Scientist: A lone phenylalanine sits in a loop beside a helix and a stretch of strand at this site on the target, a DUF2188 domain-containing protein from the Azotobacter group.

The target sequence is: MAKTEEYDMAIWSITFNKDGNTVKMVTESAAKPSVEEASRKVLELARREGFERRDNGGGNGAKEPALQLFERYGITLSGILKTG

The starting binder, a nanobody numbered sequentially rather than by an antibody scheme, is: EVQLLESGGGLVQPGGSLRLSCAASGFSIGDSGMSWVRQAPGKGPEWVSGISRDGRVEYYARSVKGRFTISRDNSKNTLYLQMNSLRAEDTAVYYCARDSPNADAEGSLSSVDYRGQGTLVTVSS

In silico complex, binder last:
Amino acid sequence: MAKTEEYDMAIWSITFNKDGNTVKMVTESAAKPSVEEASRKVLELARREGFERRDNGGGNGAKEPALQLFERYGITLSGILKTG
Amino acid sequence: EVQLLESGGGLVQPGGSLRLSCAASGFSIGDSGMSWVRQAPGKGPEWVSGISRDGRVEYYARSVKGRFTISRDNSKNTLYLQMNSLRAEDTAVYYCARDSPNADAEGSLSSVDYRGQGTLVTVSS
């Protein structure tokens, strides 16, 4: 069996800026999310919450989730912290 | 019938802290996004903070980031706003609000409904 710590989920806070506001979301993960993983979760949130897009003819050149966040929504990550 | 009852306001010195409460009835606060809105004397309303339906996303206006924390307790059907490092410009009547079911939770005043009488916070040296 894998070590129990590798199976233990923790709660992480992902913080980002959108339109001058600070947004903080929680997610569960065994390890600290990478910037790429956190960015994907924020992209999923943006779709689910219907965030207003700022891409004026498609900022679709970027494949990296963090660049997609910026180009599509004007979002920049500002922190990933363990909260529990 | 939906009711929202704000409390916890008062007079506090700059740099002080207050915790606001909003007791909800007529609906479960776990079924919608919730927000705090404030209105300073002689000014229009300003959205301050919000929390998503499942409680996993918290939103803060730039003017309060790092100083205020929104939270809720579903078992008490109560929303909270912890206010730290208060400044004179935080002086306002604070209202809690239920977010529209179909509105985004991006801090838009057009997507929130506030109905209570509010609670006055005065920050004065």

Colleague: All the structures and outcomes here are computed, and none has been confirmed by experiment.

Scientist: What happens with V57W and E58F in the binder's CDR2?

Colleague: Predicted affinity is lower, so the start remains the running best. Neither design settles into a reliable pose, so contacts cannot explain the result.

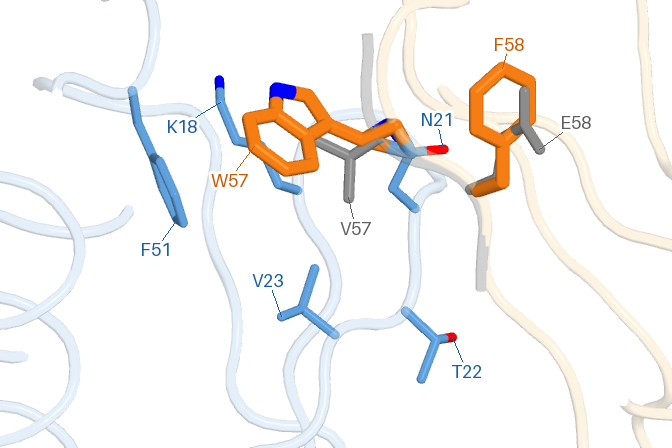
V57W and E58F near target V23 and F51, with the old binder overlaid on the new pose, old side chains gray, new ones orange and target residues blue. In every panel, a dashed line is a polar contact in that particular model; the discussion ignores those that don't recur across predictions.

Scientist: And V57Q with E106N in CDR3?

Colleague: This candidate is disfavored by the calculation. Two neutral amides replace a hydrophobic side chain and an acid, but the binder's placement stays uncertain.

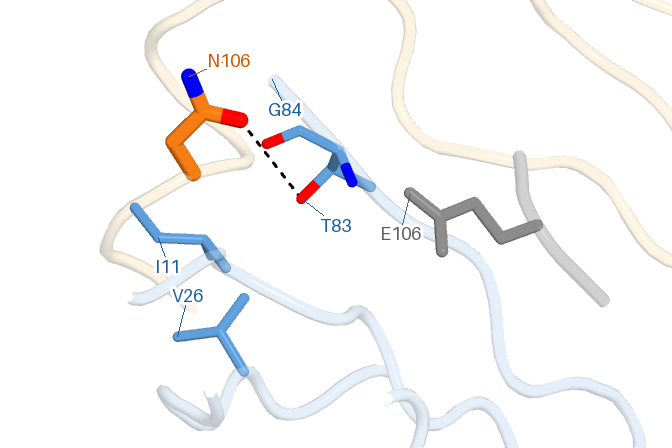
E106N with target I11, V26 and T83, the old binder overlaid on the new pose.

Scientist: What about R56Q with D104E?

Colleague: The pair is expected to reduce affinity. It removes a positive charge from CDR2 and lengthens an acid in CDR3, again without a pose worth interpreting.

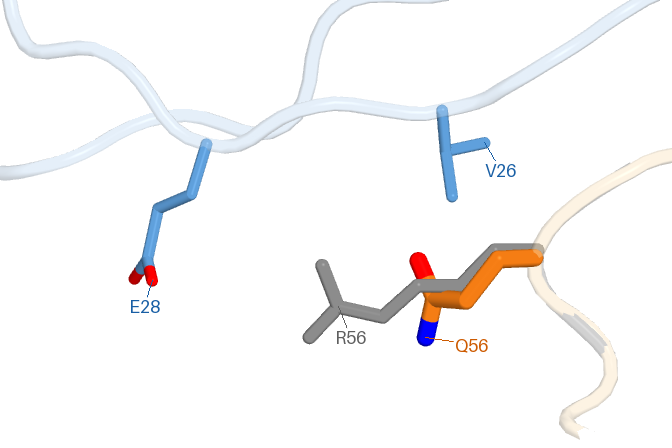
R56Q with target V26 and E28.

Scientist: How do E58L and E106D fare?

Colleague: Predicted affinity falls below that of the start. One acid becomes hydrophobic and the other shorter, but there are no dependable contacts to show why that matters.

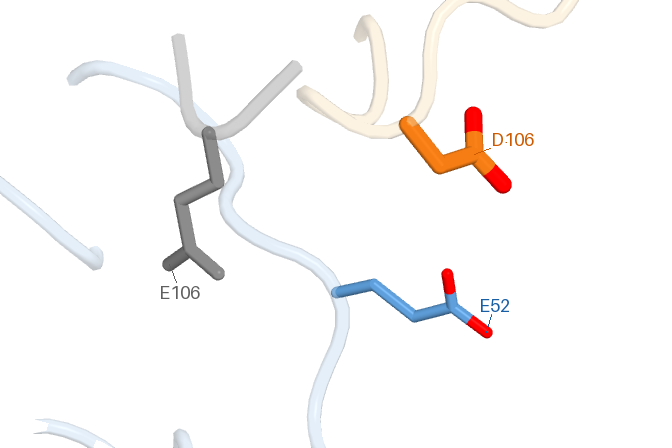
E106D with target E52, the old binder overlaid on the new pose.

Scientist: What does G107M do alone?

Colleague: It is strongly favored by the calculation and becomes the running best. The binder now has a defined pose, with this CDR3 methionine resting against target N21. Glycine has no side chain and leaves a loop very flexible, so methionine may both supply packing surface and restrain the loop.

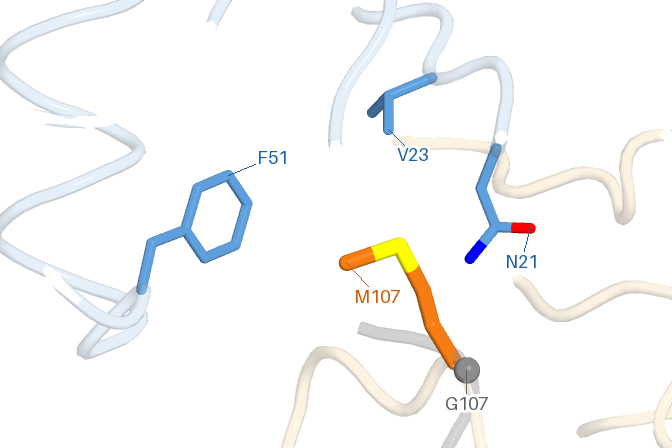
G107M with target N21, V23 and F51.

Scientist: On that background, what about E58Y and E106P?

Colleague: Predicted affinity is much higher, and both are carried forward. Binder Y58 gives up the glutamate's salt bridge to target K24, keeps the backbone hydrogen bond and packing there, and also reaches target V26. Binder E106 has no steady partner, whereas proline lies against target E49 and F51. Binder Y59 and M107 now meet F51 too, suggesting a nonpolar cluster around its ring, though this candidate cannot divide the credit between its substitutions.

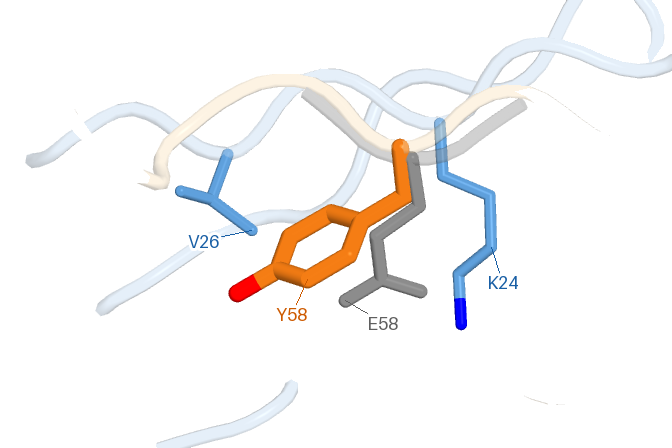
E58Y with target K24 and V26.

Scientist: What follows from V57D and D104S?

Colleague: They are expected to reduce affinity sharply, and the pose becomes uncertain. In the running best, binder V57 touches L45 on the target helix, while D104 only grazes target E49 and G50. A charge beside leucine could be costly, but the serine may contribute too.

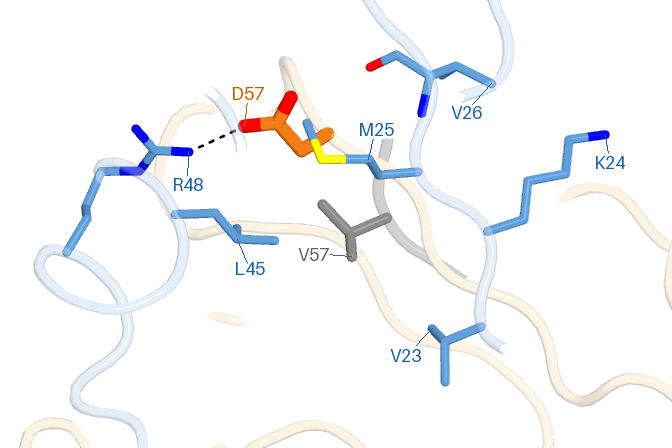
V57D with target V23, M25 and L45.

Scientist: And glutamates side by side, Y58E and Y59E?

Colleague: The calculation strongly disfavors them. Binder E58 regains its salt bridge to target K24 but loses V26. Binder E59 keeps target V23 and gains a salt bridge to K18 and a hydrogen bond to N21, yet leaves F51. Binder M107 also loses target N21 and F51. The new charge pairs apparently cannot repay the lost packing.

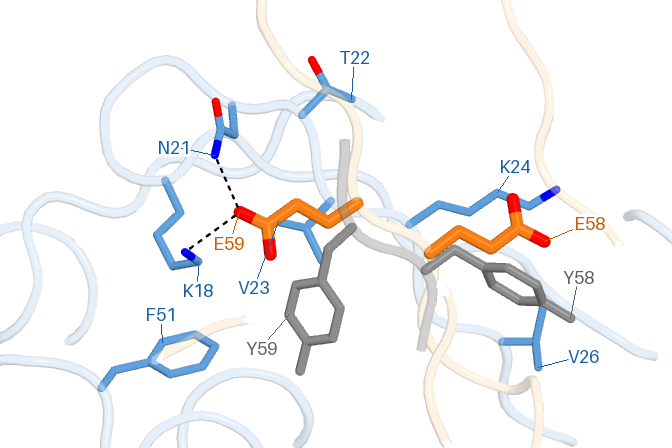
Y58E and Y59E with target K18, N21, K24 and F51.

Scientist: What about Y59L by itself?

Colleague: Predicted affinity is far lower, with no trustworthy pose. The tyrosine spans target V23 and F51, bridging strand and loop. Leucine is hydrophobic but shorter and branched, so the ring's reach or flat shape probably matters.

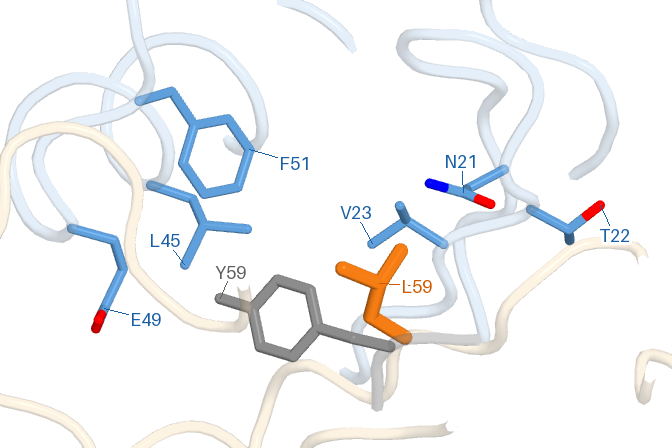
Y59L with target V23, L45 and F51.

Scientist: How does R56N with P106E compare?

Colleague: It is heavily disfavored by the calculation and cannot be placed reliably. In the running best, binder R56 makes a backbone hydrogen bond with target V26, which asparagine could in principle keep. Replacing the proline against target E49 and F51 with an acid might bring repulsion from E49, but neither substitution is isolated.

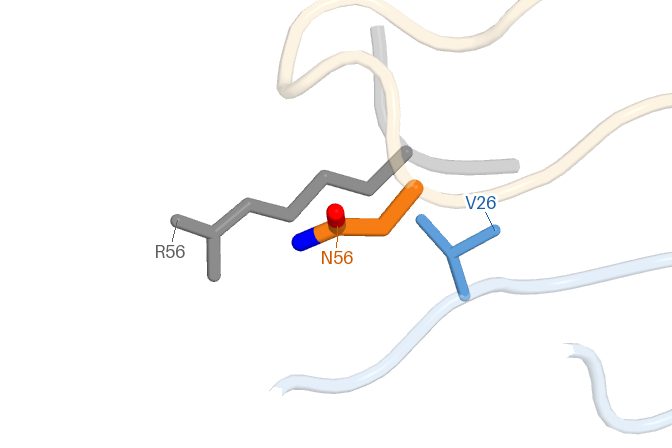
R56N with target V26.

Scientist: And Y58L with P106N?

Colleague: Predicted affinity drops steeply. Binder L58 retains the backbone bond to target K24 but loses the packing against K24 and V26. Binder N106 only brushes target E49 and leaves F51. Backbone pairing seems insufficient without the side-chain packing around it.

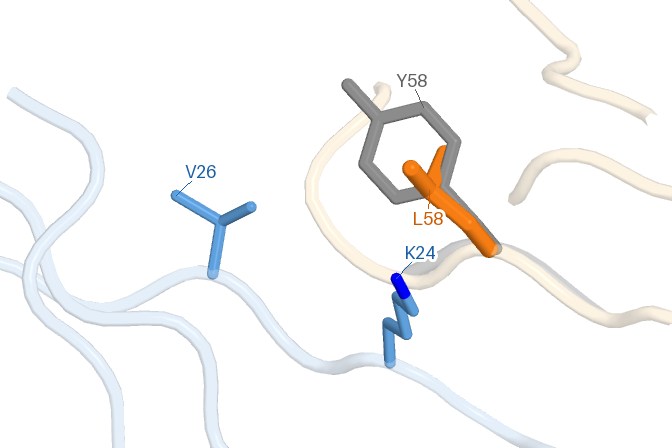
Y58L with target K24 and V26.

Scientist: What if the tyrosine moves, with V57Y and Y59T?

Colleague: A large loss of affinity is expected, and the pose is unresolved. Tyrosine may be too bulky for the valine's place against target L45, while threonine may be too short to span target V23 and F51.

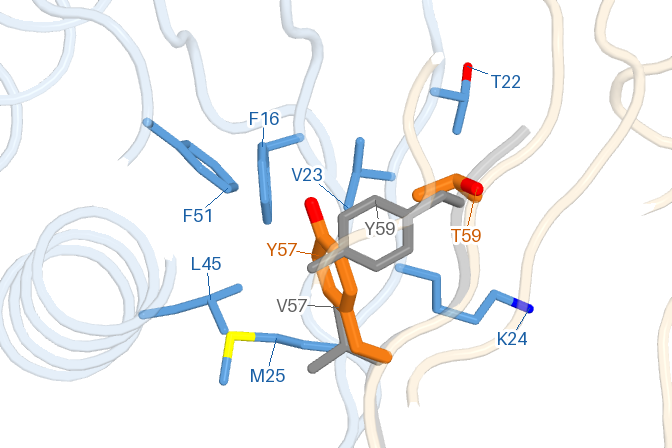
V57Y and Y59T with target V23, L45 and F51.

Scientist: What do D104R and A105N do in CDR3?

Colleague: They are expected to enhance affinity, and this candidate becomes the running best. The old residues only skim target E49 and G50. Now binder R104 hydrogen bonds to the backbone of target R47 and R48, and N105 pairs backbone to backbone with target E49 and G50. Arginine plausibly suits the exposed carbonyls at a helix end, though the gain belongs to the pair.

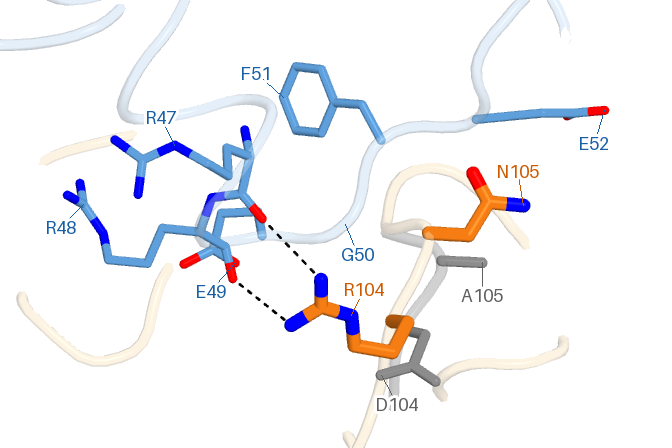
D104R and A105N with target R47, R48, E49 and G50.

Scientist: From there, what about R56Y and Y58D?

Colleague: Predicted affinity is lower. Both positions keep their backbone bonds, but binder Y56 lacks the salt bridge that R56 makes to target E28 in the running best. It leans on target V26 instead, while binder D58 loses that contact. New contacts elsewhere, including binder N105 with target E52, do not appear to compensate.

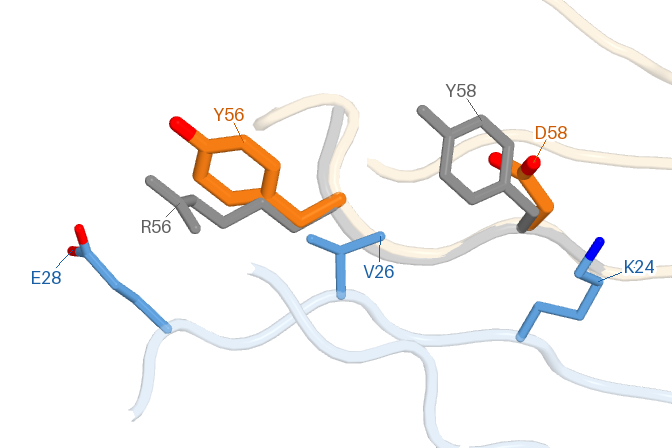
R56Y and Y58D with target K24, V26 and E28.

Scientist: How does M107L fare?

Colleague: The calculation disfavors it. Leucine still touches target K18 and N21 but misses F51. As this is the only substitution, it suggests that methionine's longer, unbranched chain is what reaches the ring.

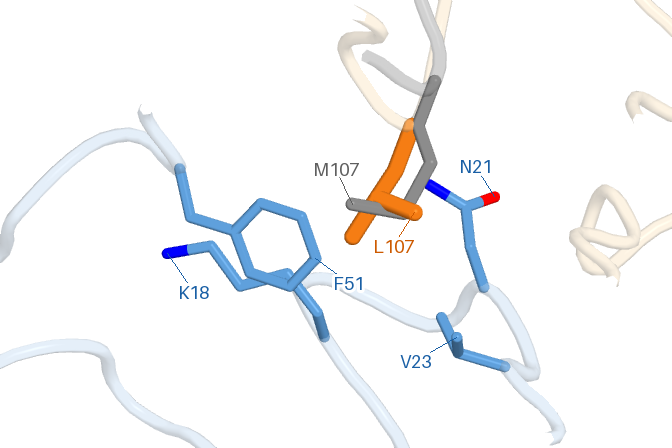
M107L with target K18, N21 and F51.

Scientist: And Y59M with M107D?

Colleague: That pair is expected to reduce affinity greatly. Binder M59 keeps target V23, and D107 forms a salt bridge with target K18 and a hydrogen bond with N21. However, both lose target F51, and binder R56 loses its bridge to target E28. Polar contacts again seem a poor exchange for covering the phenylalanine.

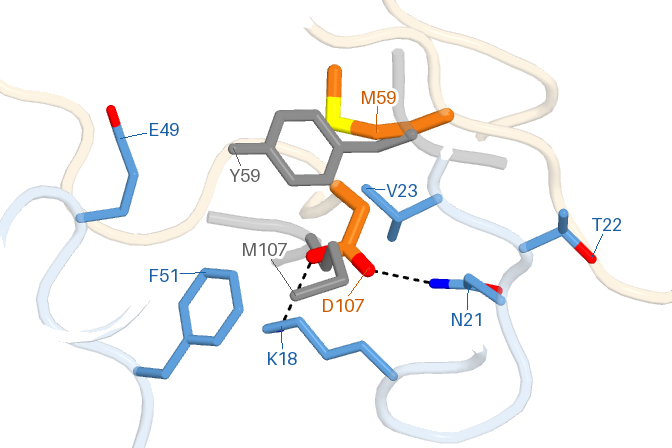
Y59M and M107D with target K18, N21, V23 and F51.

Scientist: What if V57I accompanies M107L?

Colleague: Predicted affinity is far below the running best. Isoleucine adds target M25 to the L45 contact, but leucine again misses target F51. Binder N105 also loses its bond to target G50, and P106 its contact with target E49, so the extra bulk in CDR2 may shift CDR3.

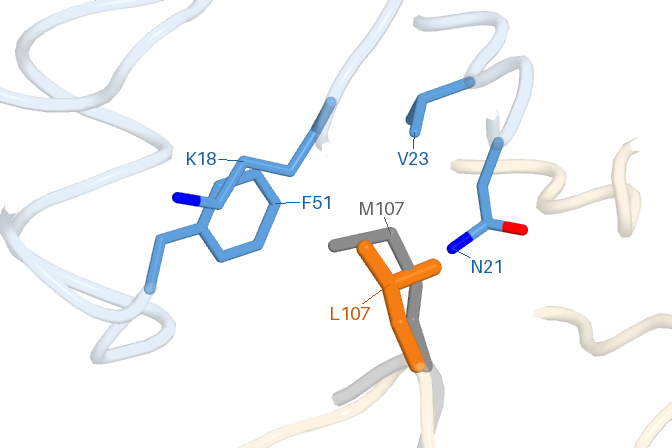
M107L, in the candidate with V57I, near target K18, N21 and F51.

Scientist: And R56D with M107Q?

Colleague: This candidate is disfavored by the calculation. Binder D56 keeps its backbone bond and swaps the salt bridge with target E28 for one with R48. Binder Q107 hydrogen bonds to target N21 but loses K18 and F51. Despite new contacts elsewhere, binder N105 and P106 both part from target E49, so a looser hold on that region may be the cost.

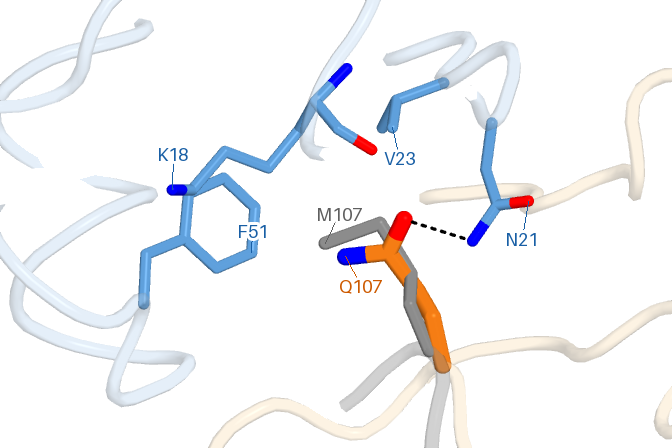
M107Q with target K18, N21 and F51.

Scientist: Which candidate ranks highest overall?

Colleague: The one carrying E58Y, D104R, A105N, E106P and M107 in place of the starting glycine. Its predicted affinity is far above the start, and its interface is modelled with confidence.

Its sequence is: EVQLLESGGGLVQPGGSLRLSCAASGFSIGDSGMSWVRQAPGKGPEWVSGISRDGRVYYYARSVKGRFTISRDNSKNTLYLQMNSLRAEDTAVYYCARDSPNARNPMSLSSVDYRGQGTLVTVSS

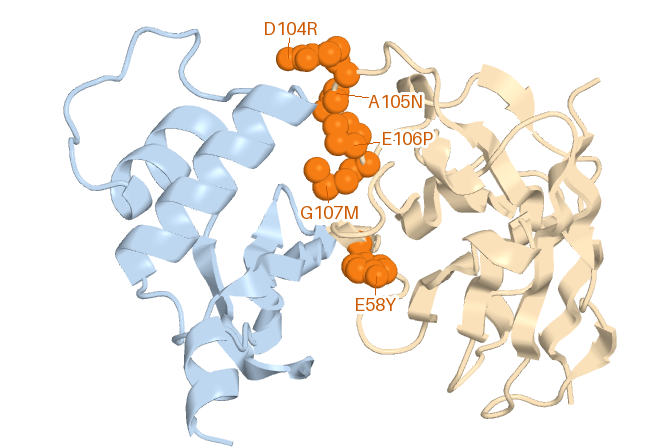
The whole final complex, with the target pale blue, the binder pale orange and side chains that differ from the start as orange spheres.

Scientist: So what does this target want from a binder?

Colleague: The predictions favor backbone pairing along the target strand, with binder R56, Y58 and framework Y60 bonding to target V26, K24 and T22, respectively. Among the binder's side chains, they favor arginine at 56 for target E28, a compact valine at 57 for target L45, and tyrosine at 58 over target V26.

They also favor surrounding target F51 with the binder's aromatic Y59, rigid P106 and long, flexible M107, while binder R104 and N105 bond to the target backbone where the helix becomes loop. They argue against acids at binder positions 57 to 59, smaller side chains at 59, and trading the packing around F51 for salt bridges or hydrogen bonds.